# An antibody Fv against a DUF5133 protein, mutation by mutation

The surface that this antibody covered on its target, a DUF5133 domain-containing protein, centred on a helix carrying two aspartates followed by a run of methionines. It extended into the next loop, which held a proline and an arginine, and onto hydrophobic residues near the N-terminus.

Target sequence: MLGPDPKVVRQLLTRYATLRIAQAERHSPAAARELQDVSDTLCMMMGTPRVHDAIARGDALLARTRPATDRADGGSDLPLAV

Starting design: VH: QVQLQESGPGLVKPSETLSLTCTVSGFPVSYGLWHWVRQAPGKGLEWLGVILRGELTFYNTPFTSRLTISVDTSKNQFSLKLSSVTAADTAVYYCARTLDGALEHWGQGTLVTVSS VL: EIVLTQSPDFQSVTPKEKVTITCRASQSIGDDLHWYQQKPDQSPKLLIKHASTLESGIPSRFSGSGSGTDFTLTINSLEAEDAATYYCQQVRARPLTFGQGTKLEIK

This is the structural model for those sequences.
């Protein structure tokens, strides 16, 4: 159904972070175009035009769908029917 | 650089399935955001839906039960299927691509008439 | 769903005049609004992104302004080639929506 694939979300968030670091160190037109494409993808996928909001929504989705071993300190689960 | 071109039958009978293909050149279809937009004769633009990463789709609410958008990466194409068509589906159909939040690249459009 | 209402629906204009087209959103959309031009029998063409950023290759006589709910497209000195229908589009929320269009004709 309805949610984006967590694996795809993880790939995009990782790529976004990688490109942001690279652009902060050295501007590249090719990397700037890819960063824009990743931003557009995240925004559409997460249903918001603001990339920072899209990142937050993506992080939240990944937190809900992490394997149990990745939740070692998680604690506050809200398991309500989700 | 990036170019889009629609193709498919211009005439479809009521109750059948409208099927169109957009051929993409200059950019891999497995990346990017690929839209279908239509325009009934003398009317405005209506967003139908988008496919991204070759598989994730979002459709405009009235079309969620009838619309399928899909990708063929081997041909660098994406396609639209709209089932159970009526005369209200007569329109020019455009494919388009997002860049920087906006529809930067558009196909030339293809008219599809739904008629007995 | 966010509804965009354009004004006017139609305007007959004289070359060299200043033309203003408005777009009003049913709720705040920040600056997540784009403008397109569509000439007869052609595909839409992007003019302005993010309410006010002029797209590369678009003449400087075009400009956009506004934020929130009220947006304006301005053509400072109309040319005959500007006869077209103009659409605003919001990308704040799915579904993406367009205004109903504003048709400009030359007197």
């Amino acid at each position: 159904m309805l949610g984006p694939d967590p694996k795809v979300v993880r790939q995009l968030l990782t790529r976004y972070a990688t490109l942001r670091i690279a652009q902060a160190e050295r501007h590249s037109p090719a990397a700037a175009r890819e960063l824009q494409d990743v931003s557009d993808t995240l925004c559409m996928m997460m249903g918001t035009p603001r990339v920072h909001d899209a990142i937050a929504r993506g992080d939240a989705l990944l937190a809900r769908t992490r394997p149990a071993t990745d939740r070692a300190d998680g604690g506050s689960d809200l398991p309500l029917a989700v | 650089q990036v170019q889009l071109q629609e193709s498919g039958p211009g005439l479809v009978k009521p109750s059948e399935t409208l099927s169109l293909t957009c051929t993409v050149s200059g950019f891999p279809v497995s990346y990017g955001l690929w839209h279908w937009v239509r325009q009934a004769p003398g009317k405005g633009l209506e967003w139908l839906g988008v496919i991204l990463r070759g598989e994730l789709t979002f459709y405009n609410t009235p079309f969620t039960s009838r619309l399928t958008i899909s990708v063929d990466t081997s041909k660098n194409q994406f396609s639209l299927k709209l089932s159970s068509v009526t005369a209200a589906d007569t329109a020019v159909y455009y494919c388009a691509r997002t860049l920087d939040g906006a529809l930067e690249h558009w196909g030339q459009g293809t008219l599809v008439t739904v008629s007995s | 769903e966010i509804v965009l209402t354009q004004s006017p629906d139609f305007q007959s204009v004289t070359p060299k005049e200043k033309v203003t087209i408005t777009c009003r959103a049913s709720q705040s959309i920040g600056d997540d609004l784009h403008w397109y031009q569509q000439k007869p029998d052609q595909s839409p063409k992007l003019l302005i992104k993010h309410a006010s950023t002029l797209e590369s290759g678009i003449p400087s006589r075009f400009s956009g302004s506004g934020s929130g709910t009220d947006f304006t497209l301005t053509i400072n000195s109309l040319e005959a080639e500007d006869a077209a229908t103009y659409y605003c589009q919001q990308v704040r929320a799915r579904p993406l929506t367009f205004g109903q269009g504003t048709k400009l004709e030359i007197k």

All structures and binding outcomes described here were computed by a structure prediction model, and none was measured experimentally. Antibody residues are marked VH or VL and numbered sequentially along each chain, without an antibody numbering scheme. Residues with no chain label belong to the target. Each design was made from the current lead, the best design up to that point, and compared with it.

## 1. VH Y31E + VH L52P

In the starting design, VH Y31 in CDR-H1 only grazed D37, while VH L52 in CDR-H2 lay against T41, M44 and M45. With both mutated, predicted affinity fell, and the pair was dropped.

The model could not place this variant with confidence. Proline may have removed hydrophobic contact or distorted the loop, and glutamate may have been repelled by D37, but their effects could not be separated.

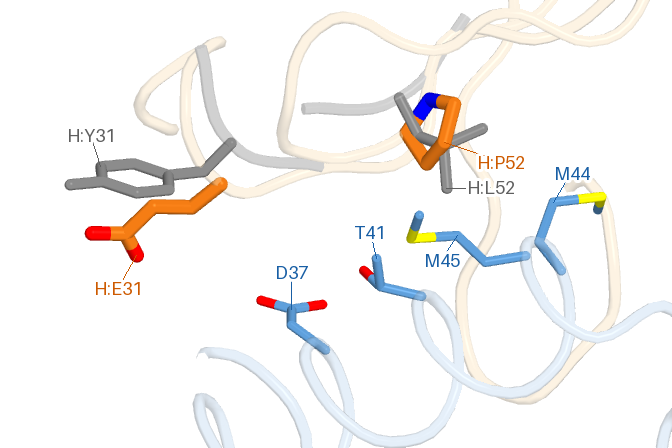
VH Y31E + VH L52P near D37, T41, M44 and M45, with old side chains in gray, new ones in orange and target residues in blue. In every panel, a dashed line is a polar contact in that particular model; the description keeps to bonds found in a majority of the models.

## 2. VH F58Y

The ring of VH F58, in CDR-H2, rested on M44 and M45. Adding a hydroxyl was predicted to be harmless but no help, so the starting design remained the current lead.

Tyrosine kept both contacts and formed a hydrogen bond to the M45 backbone. Polar groups give up bonds to water when they pair, which may explain why the extra bond brought no net gain.

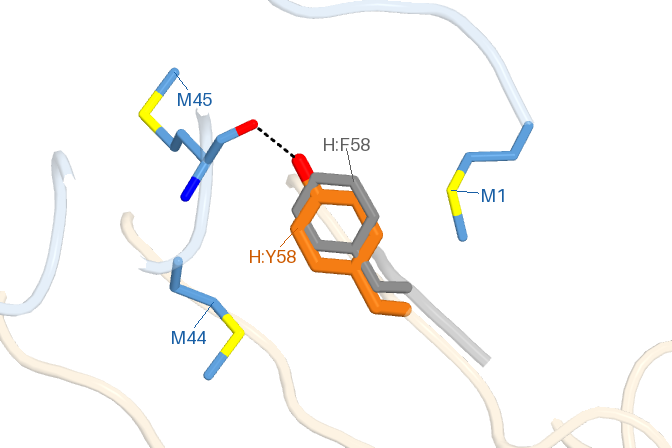
VH F58Y beside target M1, M44 and M45.

## 3. VH E55R

This mutation reversed the charge of VH E55, a CDR-H2 residue that brushed V8. Predicted affinity hardly moved, and glutamate stayed.

The arginine found no lasting contact with the target. The position probably faced mostly solvent, where either charge could be accommodated.

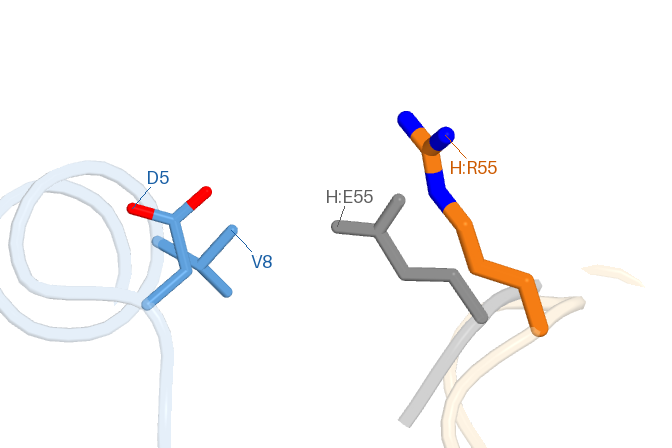
VH E55R with target D5 and V8.

## 4. VH V50W

VH V50 in CDR-H2 sat against M44. With tryptophan in its place, the antibody was less likely to bind, by the model, and the mutation was discarded.

No reliable pose emerged. A plausible reading is that the large indole ring did not fit the space that valine occupied beside the methionine.

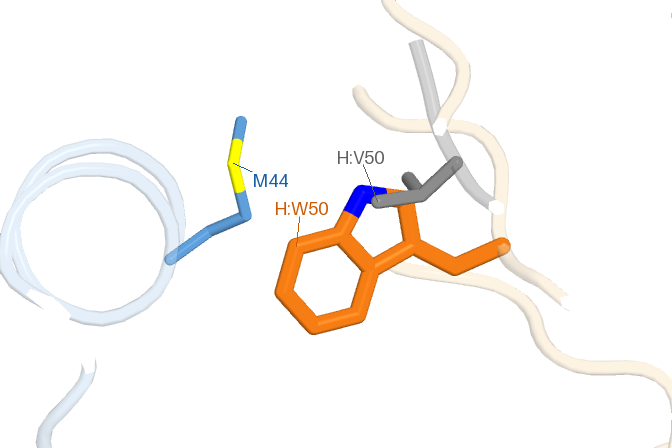
VH V50W next to target M44.

## 5. VH R53I

In the starting design, VH R53 of CDR-H2 leaned on L12 and T41. Exchanging it for isoleucine left the modelled interface about as good as before, and arginine was retained.

Isoleucine touched V8 instead, and a close approach between the negative charges of VH D100 and target D40 disappeared. In this setting, one modest packing contact seems to have been traded for another.

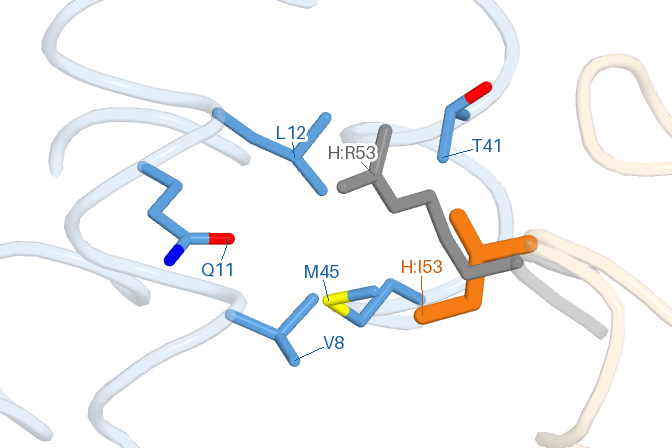
VH R53I among target V8, Q11, L12, T41 and M45.

## 6. VH G54S

VH G54, also in CDR-H2, had no consistent contact with the target. When it became serine, predicted affinity rose sharply, and this design became the current lead.

The serine just reached V8, while VH L52 lost its contact with T41. These small shifts do not explain so large a gain. Serine allows fewer backbone conformations than glycine, so it may have steadied the loop in a useful shape.

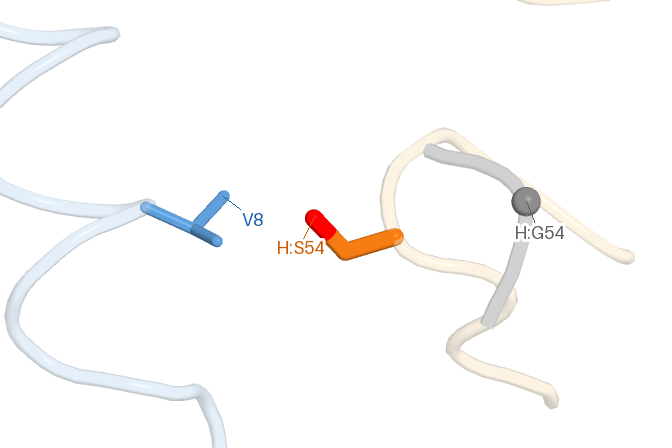
VH G54S near target V8.

## 7. VL R94K

VL R94 in CDR-L3 lay along M44 and donated a hydrogen bond to its backbone. Lysine preserved the positive charge. The mutation was predicted to be very harmful and was not kept.

The model no longer settled on a pose, so charge alone appeared insufficient. Lysine is shorter and lacks the flat guanidinium group, which may have been needed to reach the backbone while the side chain covered the methionine.

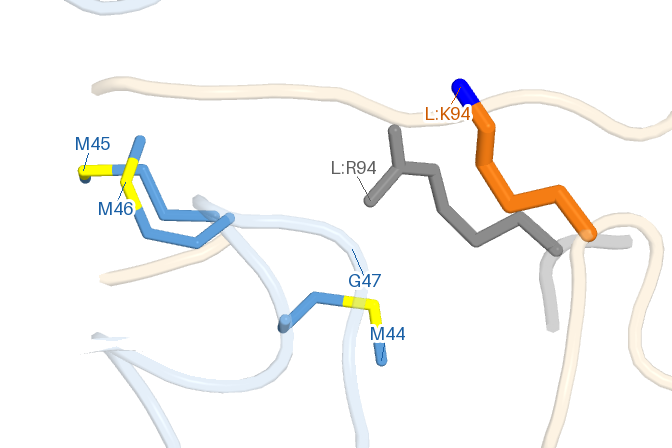
VL R94K overlaid on the earlier design's pose, with target M44, M45, M46 and G47.

## 8. VL R94Y

Tyrosine put a ring and a hydroxyl where VL R94 had packed and hydrogen-bonded with M44. Predicted affinity fell steeply, leaving the current lead unchanged.

Again the complex could not be modelled confidently. Tyrosine can both pack and donate a hydrogen bond, but its rigid ring probably could not reproduce the geometry of arginine.

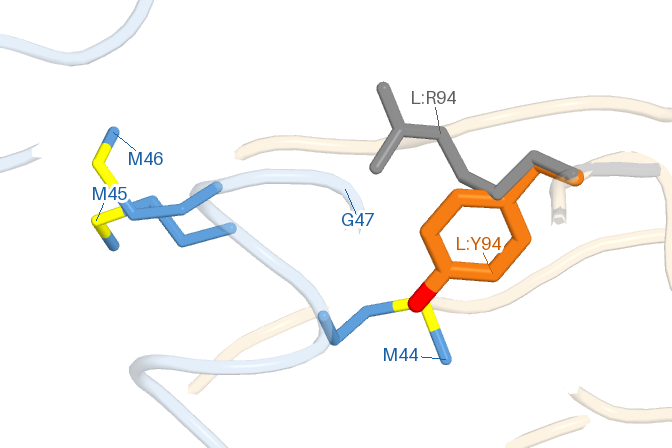
VL R94Y superimposed on the earlier design's pose beside target M44 to G47.

## 9. VH G101N

VH G101 in CDR-H3 used its backbone to hydrogen-bond with D40. With asparagine there, the modelled interface improved, and the mutation joined VH G54S in the current lead.

The bond to D40 survived, and the new side chain both rested on P49 and hydrogen-bonded to its backbone. Elsewhere, VH L52 picked up contact with M44. The benefit likely came from letting one residue hold both the target's helix and the loop after it.

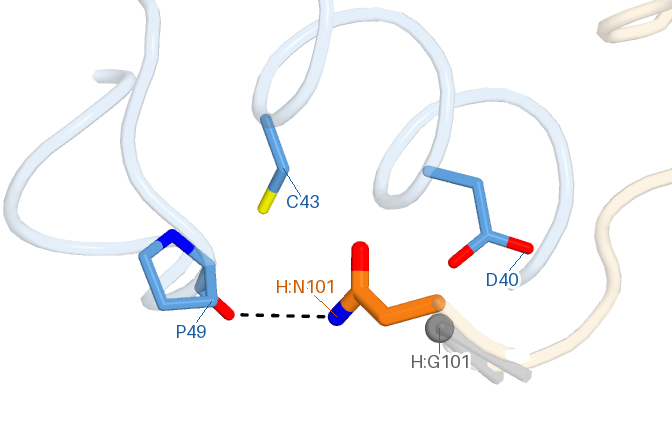
VH G101N with target D40, C43 and P49.

## 10. VH L99V + VL R92T

VH L99 in CDR-H3 contacted Q36. VL R92 in CDR-L3 lay against P49, with its positive charge close to that of R50. Together the mutations were predicted to be helpful, and both were carried forward.

The smaller residues made only glancing contacts, VH V99 with Q36 and D40, and VL T92 with G47, T48 and P49. Relief of repulsion from R50 could have outweighed the lost packing, although neither mutation was tested alone.

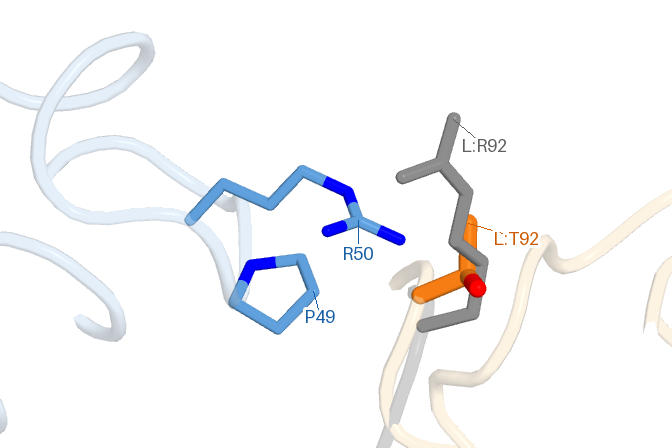
VL R92T beside target P49 and R50.

## 11. VL V91F

VL V91, in CDR-L3, made only faint contact with P49. Phenylalanine here made the design less likely to bind, by the model, so valine stayed.

The ring reached M44, but VL D32 in CDR-L1 lost its salt bridge to R50. The added bulk may have shifted the light chain enough to break a charge pair worth more than the new hydrophobic contact.

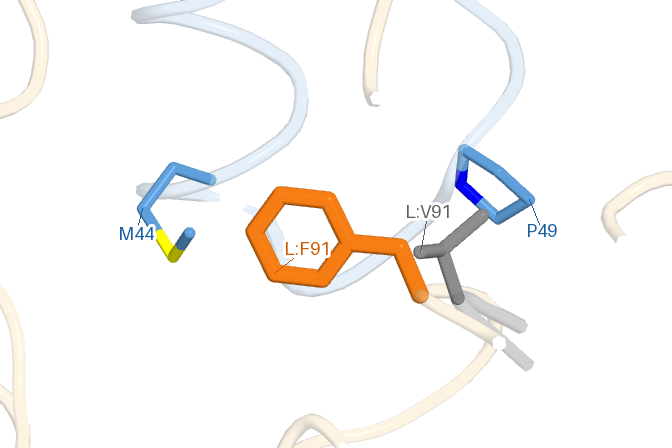
VL V91F with target M44 and P49.

## 12. VL L96F

Further along CDR-L3, VL L96 skimmed M44. Predicted affinity held level with phenylalanine, and the mutation was not adopted.

The ring made fuller contact with M44, and the heavy chain's contacts rearranged. D37 gained packing from VH F27 and a salt bridge from VH R97, but lost its hydrogen bond with the VH G32 backbone and its salt bridge with VH R53. VH F58 also left M45. The gains and losses apparently cancelled.

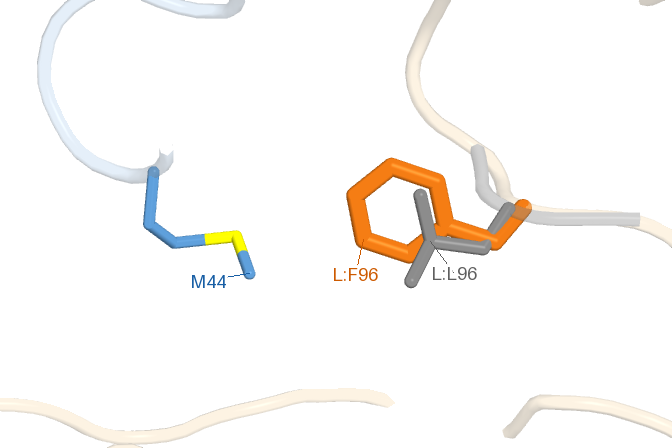
VL L96F next to target M44.

## 13. VL R94W

VL R94 still held M44 through packing and a hydrogen bond to the target backbone. On replacement with tryptophan, the modelled interface deteriorated badly, and the design was set aside.

There was no trustworthy pose to inspect. As with tyrosine, a broad aromatic surface seemed a poor substitute for a long, flexible side chain with hydrogen-bond donors at its tip.

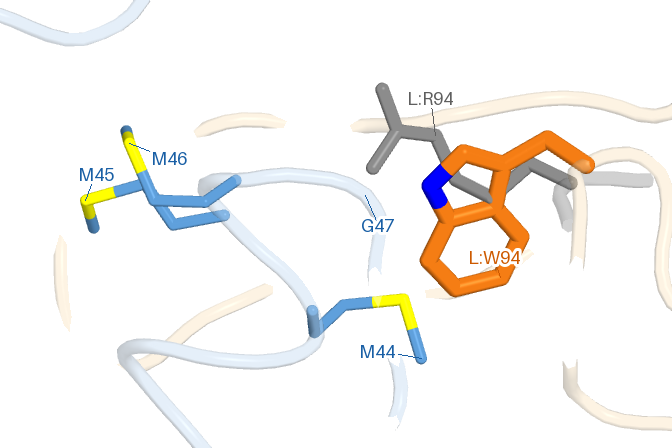
VL R94W placed on the earlier design's pose, with target M44 to G47.

## 14. VH L52M

In the current lead, VH L52 nestled against M44 and M45. Methionine, similarly hydrophobic but unbranched, was predicted to be harmful, and leucine was kept.

The new side chain touched the same two methionines, yet the VH G32 backbone lost its bond to D37 and VH R53 came away from T41. Leucine's branched shape may have helped position the surrounding loops in a way that hydrophobicity alone could not.

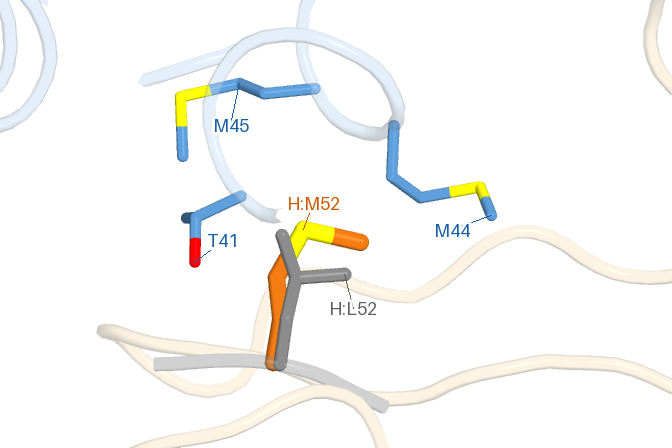
VH L52M near target T41, M44 and M45.

## 15. VH L33V

VH L33 in CDR-H1 sat on the helix across D40, T41 and M44. Shortening it to valine raised predicted affinity, making this design the current lead.

Valine kept all of those partners, and VH F27 came into contact with D37. The smaller residue perhaps let CDR-H1 settle more closely against the helix.

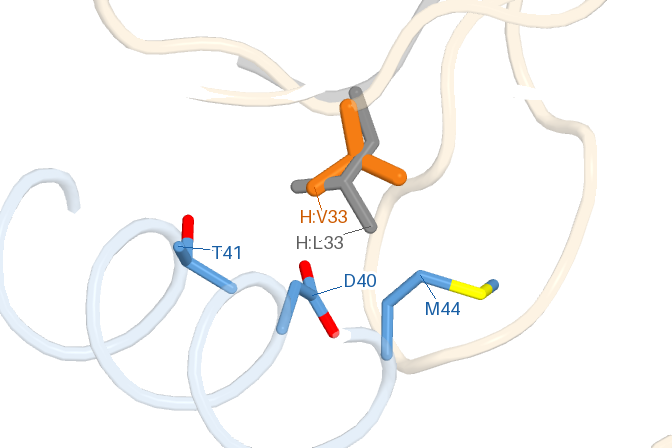
VH L33V with target D40, T41 and M44.

## 16. VH R53I

The mutation from design 5 was now applied to the current lead, where VH R53 touched L12 and T41 and formed a salt bridge with D37. This time predicted affinity fell a long way, and arginine remained.

Isoleucine held on to T41 alone. VH R97 paired with D37 instead, evidently without making up the loss. The salt bridge from VH R53 had been absent in the starting design, which probably explains the contrast: the cost of a mutation depends on what the old residue does in that particular background.

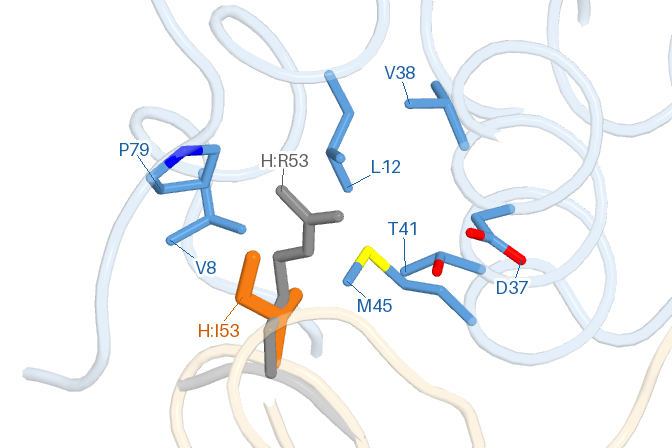
VH R53I among target V8, L12, D37, V38, T41 and M45.

## 17. VL R94P

Proline replaced VL R94, the CDR-L3 arginine that lay on M44 and bonded to its backbone. By the model, the variant was far less likely to bind, and it was rejected.

Its placement on the target was uncertain. Proline cannot donate a hydrogen bond and may also have bent the loop. Since lysine, tyrosine and tryptophan fared similarly, loss of arginine's particular fit is the simplest shared explanation.

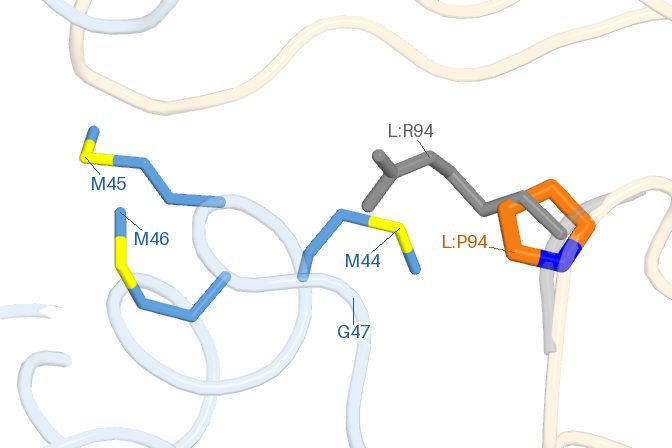
VL R94P mapped onto the earlier design's pose beside target M44 to G47.

## The best design

Design 15 was the best overall, carrying VH L33V + VH G54S + VH L99V + VH G101N + VL R92T. Its predicted affinity was far above that of the starting design, and its interface was modelled with confidence.

Final sequence: VH: QVQLQESGPGLVKPSETLSLTCTVSGFPVSYGVWHWVRQAPGKGLEWLGVILRSELTFYNTPFTSRLTISVDTSKNQFSLKLSSVTAADTAVYYCARTVDNALEHWGQGTLVTVSS VL: EIVLTQSPDFQSVTPKEKVTITCRASQSIGDDLHWYQQKPDQSPKLLIKHASTLESGIPSRFSGSGSGTDFTLTINSLEAEDAATYYCQQVTARPLTFGQGTKLEIK

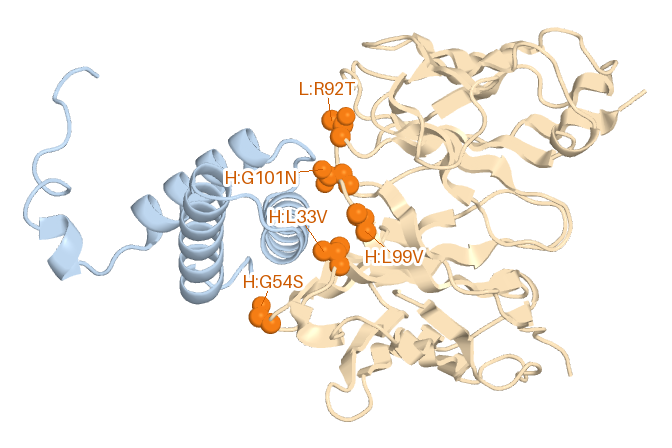
The final complex, with the target in pale blue, the antibody in pale orange and side chains that differ from the start as orange spheres.

## What this target wants from a binder

The predictions favored a closely fitted hydrophobic surface around M44 and M45, built from VH V33, VH V50, VH L52, VH L56 and VH F58. Compact, branched side chains suited the first three positions, while VH 58 accepted tyrosine as well. From the light chain, arginine at VL 94 held M44 and its backbone, and every replacement tried there was predicted to be very harmful.

Around that patch, the model preferred complementary polar partners: arginine at VH 53 for D37, the CDR-H3 backbone for D40, asparagine at VH 101 for P49, and aspartates at VL 31 and VL 32 for R50. Serine was strongly favored over glycine at VH 54, beside V8. Valine at VH 99 and threonine at VL 92 were favored as a pair, possibly because a positive charge near R50 was removed.

The predictions argued against large aromatic rings at VH 50 and VL 91, against exchanging the leucine at VH 52, and against giving up the salt bridges from VH R53 and VL D32. An added contact was not enough by itself, and it tended not to pay when it displaced existing ones.